The target is a GntR family transcriptional regulator from Microbacteriaceae. The site comprises its N-terminal strand, a nearby helix and the loops flanking them.

Target sequence: MLIRLDYASSIGLAEQIAGAVRQSIRDGVLSAGEGLPAARALASVLGVNVHTVFRAYSLLRVAGVVEVRQGRGARVLPPPEELPKDVVDAIEALVRGAASRGVVRQQLIRYLEEMS

The binder is an antibody Fv, which starts as: VH: EVQLVESGGGLVQPGGSLRLSCAASGFTFSIGAMHWVRQAPGKGLEWVASINLGDGSTSYADSVKGRFTISADTSKNTAYLQMNSLRAEDTAVYYCARLSFSDYDGRGTVSAGGFGYWGQGTLVTVSS VL: DIQMTQSPSSLSASVGDRVTITCRASQSISYWLAWYQQKPGKAPKLLIYSATSLESGVPSRFSGSRSGTDFTLTISSLQPEDFATYYCQQLFGTPFTFGQGTKVEIK

Structure prediction before any mutation:
Amino acid sequence: MLIRLDYASSIGLAEQIAGAVRQSIRDGVLSAGEGLPAARALASVLGVNVHTVFRAYSLLRVAGVVEVRQGRGARVLPPPEELPKDVVDAIEALVRGAASRGVVRQQLIRYLEEMS
Amino acid sequence: EVQLVESGGGLVQPGGSLRLSCAASGFTFSIGAMHWVRQAPGKGLEWVASINLGDGSTSYADSVKGRFTISADTSKNTAYLQMNSLRAEDTAVYYCARLSFSDYDGRGTVSAGGFGYWGQGTLVTVSS
Amino acid sequence: DIQMTQSPSSLSASVGDRVTITCRASQSISYWLAWYQQKPGKAPKLLIYSATSLESGVPSRFSGSRSGTDFTLTISSLQPEDFATYYCQQLFGTPFTFGQGTKVEIK
């Protein structure tokens, strides 16, 4: 698992850490059932405030990507149930179209949350 | 050019004290963590201590806990290892190290996964 | 503590040989493993980070792989400058433990 932090980015460090975990899962580097380090160990390696790592793990937990284990960090959950192929295809087209227009994923997520 | 330079090693009697320095240059020192790693003569590498420059927290190997203190002065781009109550088994070359760092466009990027920068080491000999 | 068991302790090889060094973690550490090369009187040099990624400036004859808790450093064709001691290190949890080292010697 590779975590690259950009301290000059407008994207907060917690979001960057969470994004790196999601990318590692998408790439098949990090599999369901595998653990992430305890937050203090990861903070010690990265040299970030431990509360930044707590927020990153909380973002992943709320999104259903990991479960947080008592005193032991986080564990990757199985992927969600598959969506119908035509729905997946539509989502991929939306993401590509948004990227080409500079629309960030957080904006898309907010719009989806506001729909009926 | 990234450089880490250790100093402060020498000969000391058991029970004595030394303070090691790790002077850093060529990168944004206030980002990331600094680590101390030691190697006894003819032996392998042993992690000793880390300081998190992001929040000032520290961690130590059990073999040195309570005797060694890691610190940093970001205004001087320097990390320190204060070693007290020294024992013969503390005899080693002491290295400072940090994660690989990229400052390609001045943004201060840190890559997790390995210590890419090491100093040349400073020898500490604890002998009566 | 996470123990790193490295094997072999030493090996003898000729220039051009394929060399394989193994490191086993006492628990899952995912990909949080680094490989280092150390020559006598010198500091360690990072070869492989995150178990499989080649550090910048390191020759492509070096590679790393993972199978569960077993990690392998491979040198595809040993060169004269590769005679050194090799260490693995886990970065998953404190203490950030190293393997005992593997000395690669000329045959």

All structures and binding outcomes here are computer predictions, not measurements. Numbering is sequential along each chain. Binder residues are always marked heavy or light, and unmarked residues belong to the target. Each trial modifies the incumbent, the best design so far.

Trial 1 makes heavy p.Ala112Ser in CDR-H3, where the alanine forms a backbone hydrogen bond with Ile3. Computed binding goes up, and the substitution is kept. Serine retains that bond and adds one from its hydroxyl to the Ile3 backbone, probably securing the pairing with the target strand. Heavy Ser59 also gains a hydrogen bond to Ser44.

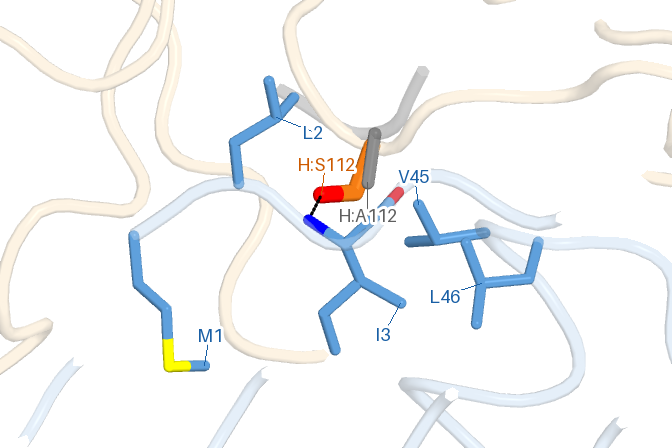
Heavy p.Ala112Ser, with the old side chain gray, the new one orange, and target residues including Leu2, Ile3 and Leu46 blue. Here and below, any dashes link polar atoms that lie close in one sampled model; only those that persist from model to model count as bonds in the text.

In trial 2, heavy p.Gly54Ser replaces a CDR-H2 glycine whose backbone bonds to that of Gly47. Predicted binding is about the same, so the incumbent stays. Serine bonds to the backbones of Gly47 and Asn49, apparently an even exchange.

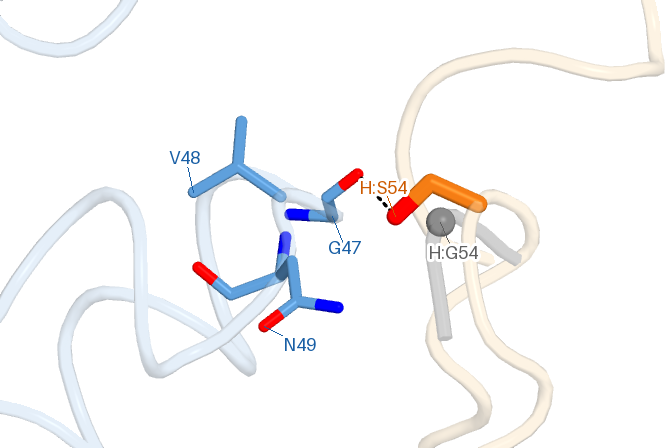
Heavy p.Gly54Ser beside target Gly47, Val48 and Asn49.

Trial 3 tests heavy p.Ser111Gln, at a CDR-H3 serine resting against Arg4. The variant is predicted to bind more tightly and becomes the incumbent. Glutamine contacts both Leu2 and Arg4 and hydrogen-bonds to the latter, suggesting that its longer reach suits this strand. Heavy Leu99 also gains contact with Leu46, and heavy Ser112 with Ile3.

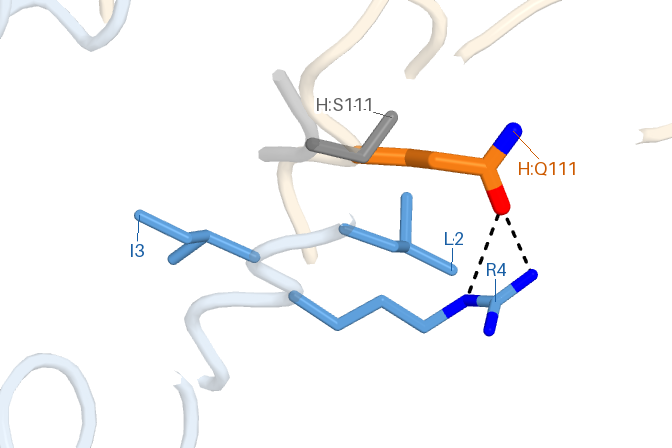
Heavy p.Ser111Gln with target Leu2, Ile3 and Arg4.

Trial 4 combines light p.Ser30Gly + p.Tyr49Asp. The CDR-L1 serine grazes Val29, Leu30 and Glu34, while the framework tyrosine lies against Leu2 and hydrogen-bonds to Arg4. Computed binding goes down, and both are dropped. Glycine only skims Glu34, and aspartate scarcely reaches Leu2 and makes no bond to Arg4. Losing the tyrosine is the likelier cause, though it is not tested alone.

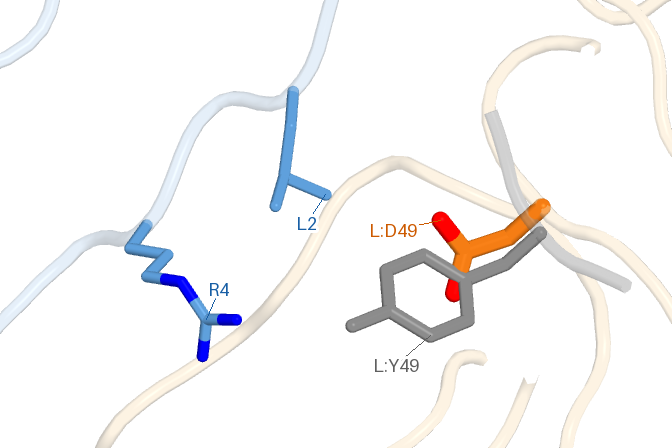
Light p.Tyr49Asp near target Leu2 and Arg4.

Trial 5 makes heavy p.Gly108Ile + p.Ser112Gly in CDR-H3. The original glycine pairs with the Tyr7 backbone, and the serine holds Ile3. This pair is predicted to bind more weakly and is discarded. Both backbone bonds survive, and heavy Thr109 picks up Leu5 and Asp6, but the hydroxyl bond and packing at Ile3 disappear, which may explain the decline.

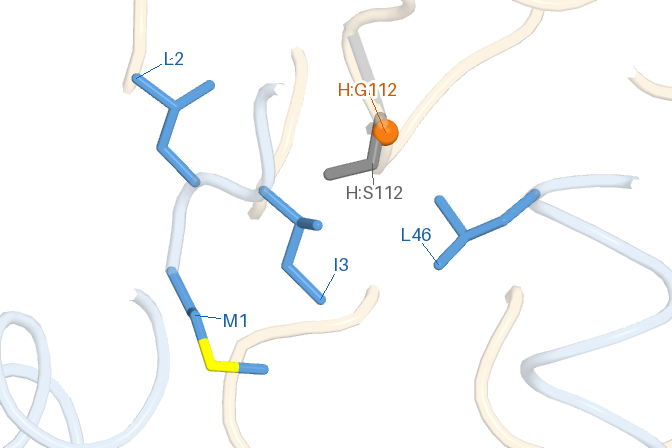
Heavy p.Ser112Gly among target Met1, Leu2, Ile3 and Leu46.

In trial 6, light p.Phe92Arg replaces a CDR-L3 ring lying across Gly35, Leu36 and Pro37. Computed binding falls sharply, and the incumbent stands. Arginine keeps the Pro37 contact and bonds to the Leu36 backbone, but a flexible, charged chain seems a poor substitute for a flat face on this loop.

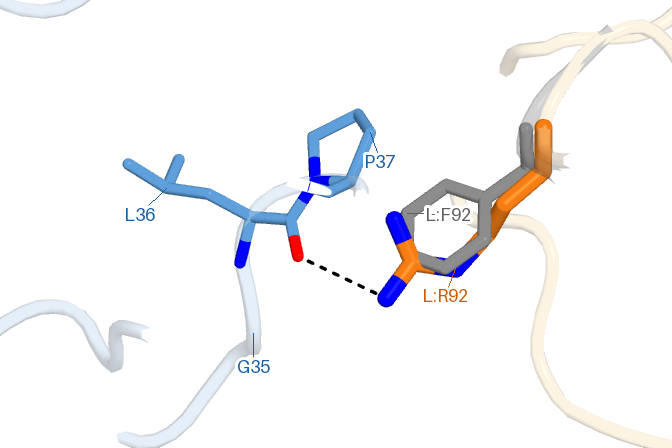
Light p.Phe92Arg at target Gly35, Leu36 and Pro37.

Trial 7 introduces heavy p.Ala33Pro in CDR-H1, where alanine just brushes Ser44 through Gly47. The design is predicted to bind much more weakly and is set aside. Proline presses against Val45 and Gly47, while heavy Leu99 loses Leu46. Its rigid ring may distort the loop or crowd its neighbours.

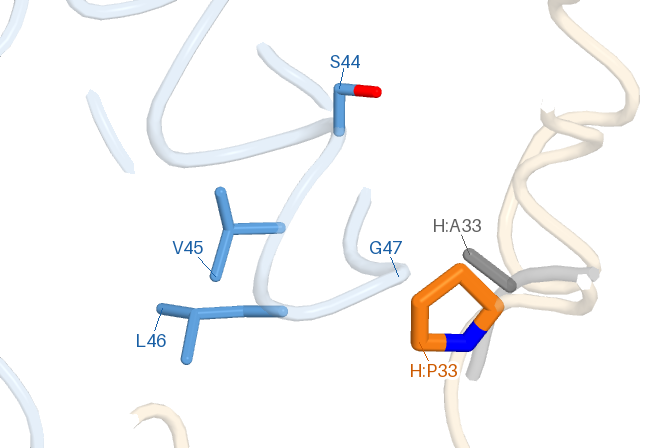
Heavy p.Ala33Pro facing target Ser44 through Gly47.

Trial 8, light p.Phe92Leu, returns to the ring covering Gly35 through Pro37. Computed binding goes down steeply, so phenylalanine stays. Leucine reaches only Pro37, and heavy-chain packing against Leu46 and Ile3 is lost. Taken with the arginine result, this suggests that the ring's breadth matters and hydrophobicity alone is not enough.

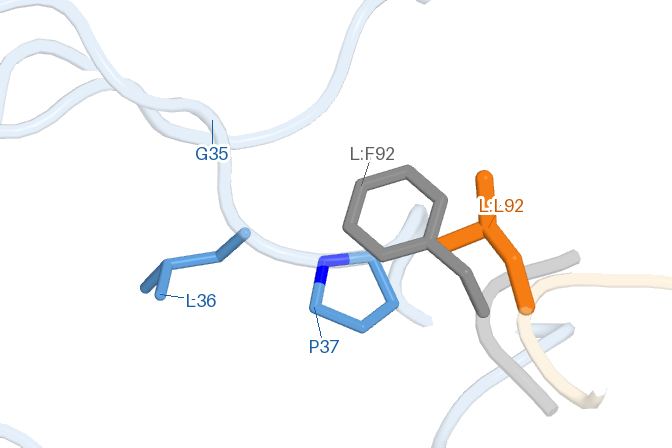
Light p.Phe92Leu beside target Gly35, Leu36 and Pro37.

Trial 9 makes light p.Leu91Arg, at a CDR-L3 leucine touching Val45. Much weaker binding is predicted, and the substitution is rejected. Arginine still touches Val45, while heavy Val110 loses Tyr7. Burying a charge beside a hydrophobic side chain is a plausible cost.

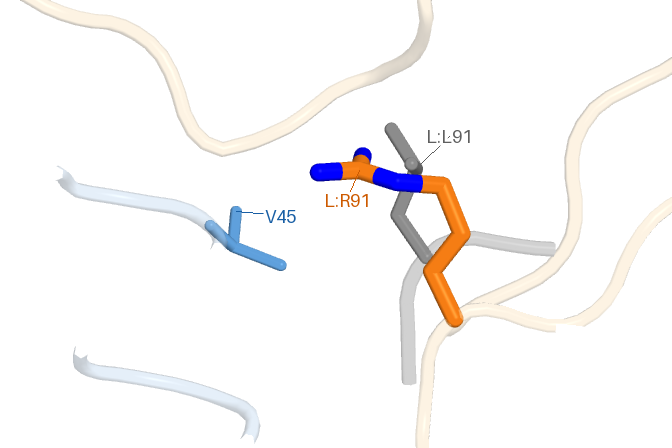
Light p.Leu91Arg next to target Val45.

Trial 10 joins heavy p.Gly108Ile + light p.Thr94Leu. The glycine pairs with the Tyr7 backbone, and the CDR-L3 threonine sits at the edge of Ala41 and Ser44. Computed binding goes up, and both are carried forward. Isoleucine keeps the same bond, while leucine settles against Ala41 and Ser44. Heavy His35 gains Val45 and light Phe96 gains Ala41, although some CDR-H2 contacts go. Fuller packing on the helix or a stiffer CDR-H3 could be responsible.

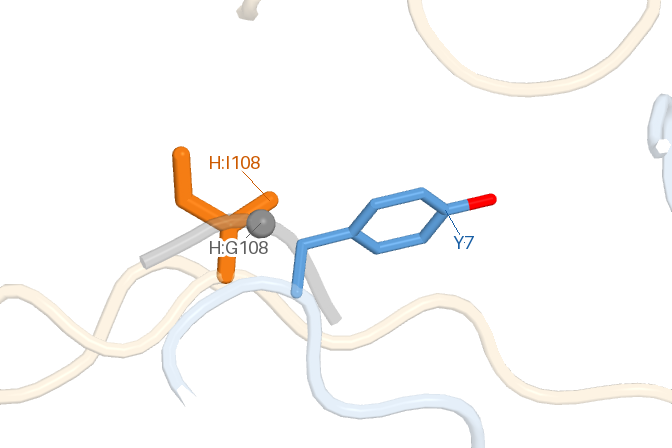
Heavy p.Gly108Ile with target Tyr7.

Trial 11 tests heavy p.Ala33Met + light p.Trp32Met. The alanine skims Ser44 through Gly47, and the CDR-L1 tryptophan spans Met1, Ile3, Pro37 and Leu42. The variant is predicted to bind more weakly and is not kept. Heavy Met33 contacts Ser44 and Gly47, but light Met32 retains only Pro37. The loss of a ring bridging strand and helix probably hurts, though crowding at heavy position 33 may contribute.

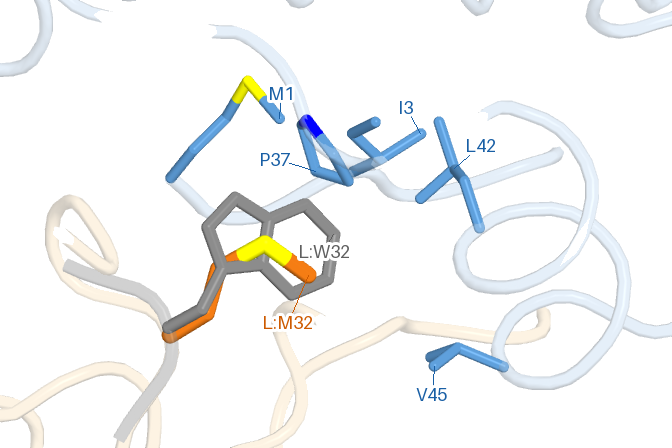
Light p.Trp32Met among target Met1, Ile3, Pro37 and Leu42.

In trial 12, light p.Tyr31Gly + p.Leu94Gly replaces a tyrosine on Val29 and the leucine on Ala41 and Ser44. Computed binding hardly moves, leaving the incumbent in place. Light Gly31 forms a backbone bond with Met1, and light Gly94 only grazes Ala41. That bond and regained CDR-H2 contacts may offset the lost packing.

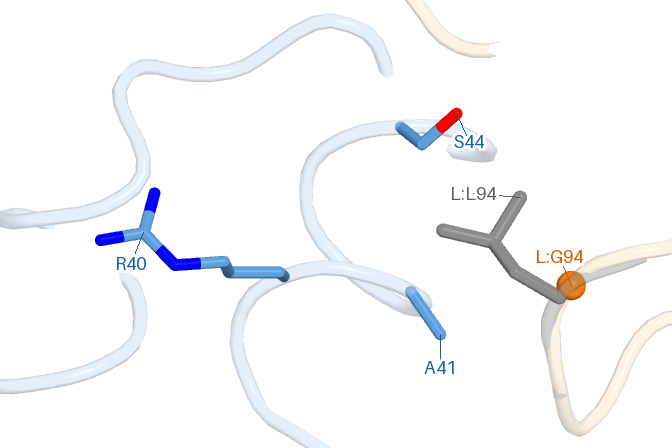
Light p.Leu94Gly near target Arg40, Ala41 and Ser44.

Trial 13 makes heavy p.Ser50Ala in CDR-H2, where serine has only marginal contact with Ser44. The design is predicted to bind about as tightly as the incumbent, which is retained. Alanine has no lasting target contact, so the hydroxyl seems to contribute little.

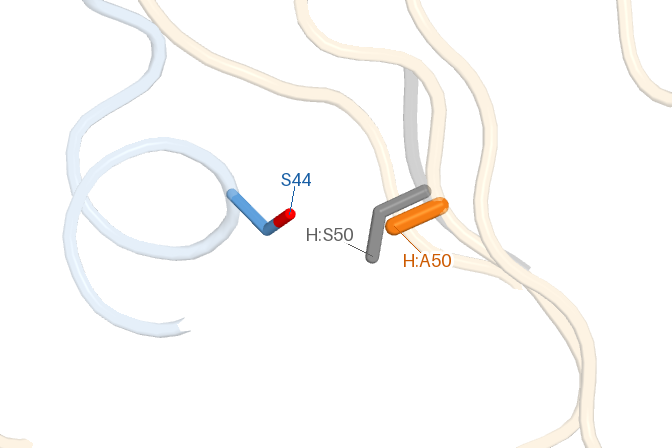
Heavy p.Ser50Ala with target Ser44.

Trial 14, heavy p.Asn52Met, changes a CDR-H2 asparagine that touches Gly47 and bonds to the Val48 backbone. Computed binding goes down, and asparagine stays. Methionine spreads over Ala43, Ser44, Gly47 and Val48 without that bond, and heavy Gln111 loses its bond to Arg4. Wider packing apparently fails to repay the polar contacts.

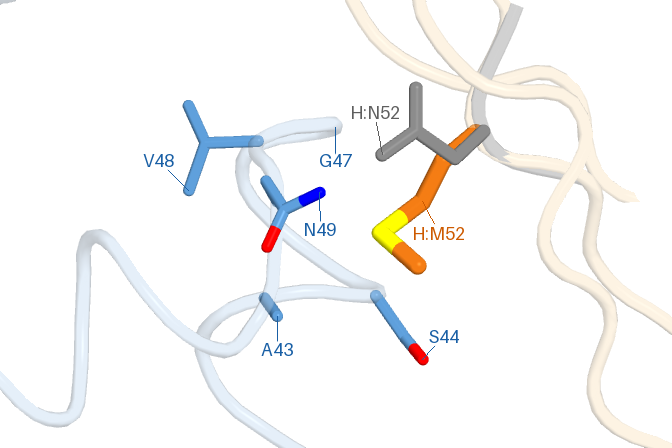
Heavy p.Asn52Met beside target Ala43, Ser44, Gly47 and Val48.

Trial 15 pairs heavy p.Leu99Gly + light p.Phe92Leu. The CDR-H3 leucine rests on Val45 and Leu46, and the phenylalanine on Gly35 through Pro37. Predicted binding is far weaker, and neither is adopted. Glycine makes no stable contact, and light Leu92 again reaches only Pro37. Because the light substitution is very costly alone, the glycine's share is unclear.

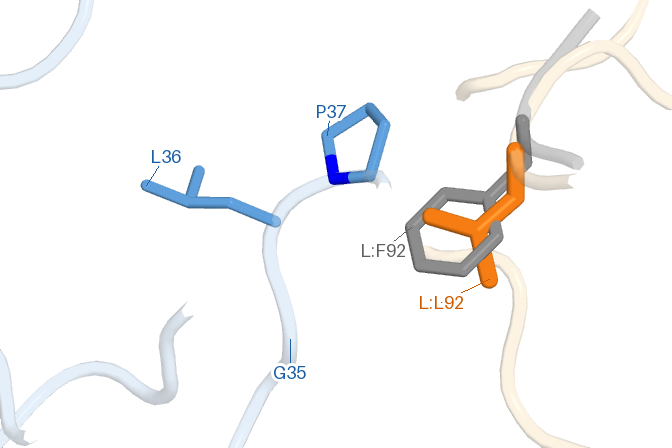
Light p.Phe92Leu with target Gly35 through Pro37.

Trial 16 makes heavy p.Leu99Phe + p.Ser112Ala, changing the leucine on Val45 and Leu46 and the serine bonded to Ile3. Computed binding drops greatly, so the incumbent remains. Phenylalanine contacts only Val45, alanine lets go of Ile3, and the CDR-H3 backbone bonds to Leu5 and Tyr7 vanish. Extra bulk and a missing hydroxyl may together pull the loop off the strand.

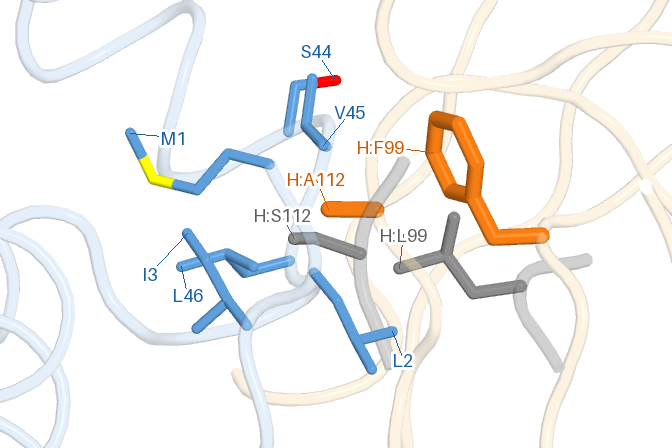
Heavy p.Leu99Phe + p.Ser112Ala with target residues including Ile3, Val45 and Leu46.

Trial 17 tests heavy p.Gly32Tyr, at a CDR-H1 glycine in glancing contact with Tyr7, Leu46 and Gly47. The variant is predicted to bind far more weakly and is dropped. Tyrosine merely brushes Gly47, while heavy Ile108 and heavy Val110 both lose Tyr7. The ring probably lacks room and displaces CDR-H3.

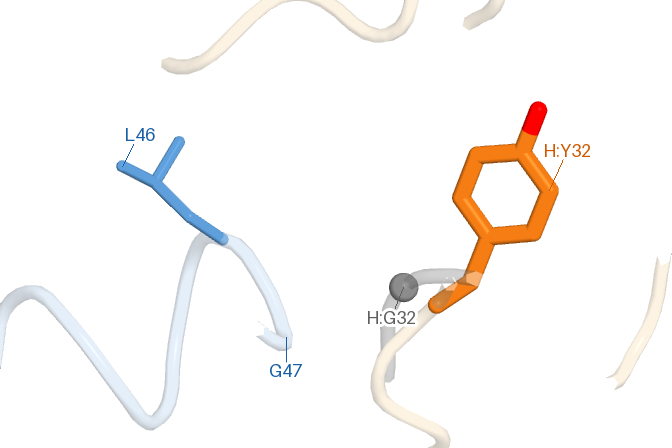
Heavy p.Gly32Tyr near target Leu46 and Gly47.

The best design overall comes from trial 10 and carries heavy p.Gly108Ile + p.Ser111Gln + p.Ala112Ser with light p.Thr94Leu. It is predicted to bind much more tightly than the start, and its interface is modelled with confidence.

Final sequence: VH: EVQLVESGGGLVQPGGSLRLSCAASGFTFSIGAMHWVRQAPGKGLEWVASINLGDGSTSYADSVKGRFTISADTSKNTAYLQMNSLRAEDTAVYYCARLSFSDYDGRITVQSGGFGYWGQGTLVTVSS VL: DIQMTQSPSSLSASVGDRVTITCRASQSISYWLAWYQQKPGKAPKLLIYSATSLESGVPSRFSGSRSGTDFTLTISSLQPEDFATYYCQQLFGLPFTFGQGTKVEIK

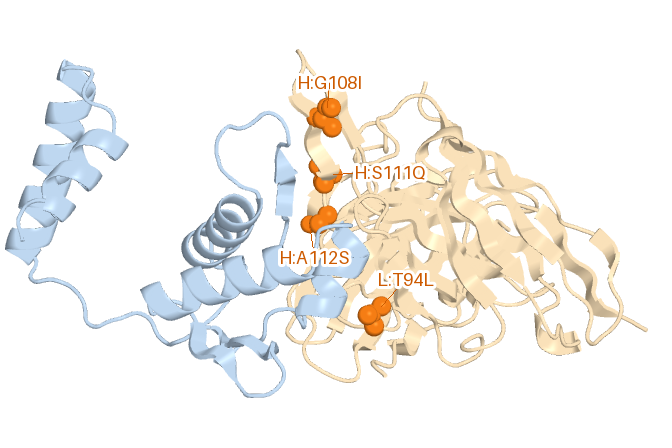
The final complex, with the target pale blue, the binder pale orange and the side chains that differ from the start as orange spheres.

The predictions favor a binder whose CDR-H3 pairs with the target's N-terminal strand, through backbone bonds from heavy positions 108, 110 and 112 to Tyr7, Leu5 and Ile3. A small hydroxyl at heavy 112 and a longer amide at heavy 111 appear to reinforce this pairing. At the loop after the helix, they prefer the hydrogen-bonding heavy Asn52 to methionine.

They also favor an aromatic ring at light 92 over Gly35 through Pro37 and a nonpolar side chain at light 91 beside Val45. Paired substitutions suggest, less firmly, keeping the aromatic light Trp32 and light Tyr49 and the aliphatic heavy Leu99. Heavy positions 50 and 54 tolerate small changes, and light 31 and 94 tolerate glycine together. The things to avoid are arginine at light 91 or 92, leucine at light 92, bulk at heavy 32 and proline at heavy 33, even where the new residue adds contacts of its own.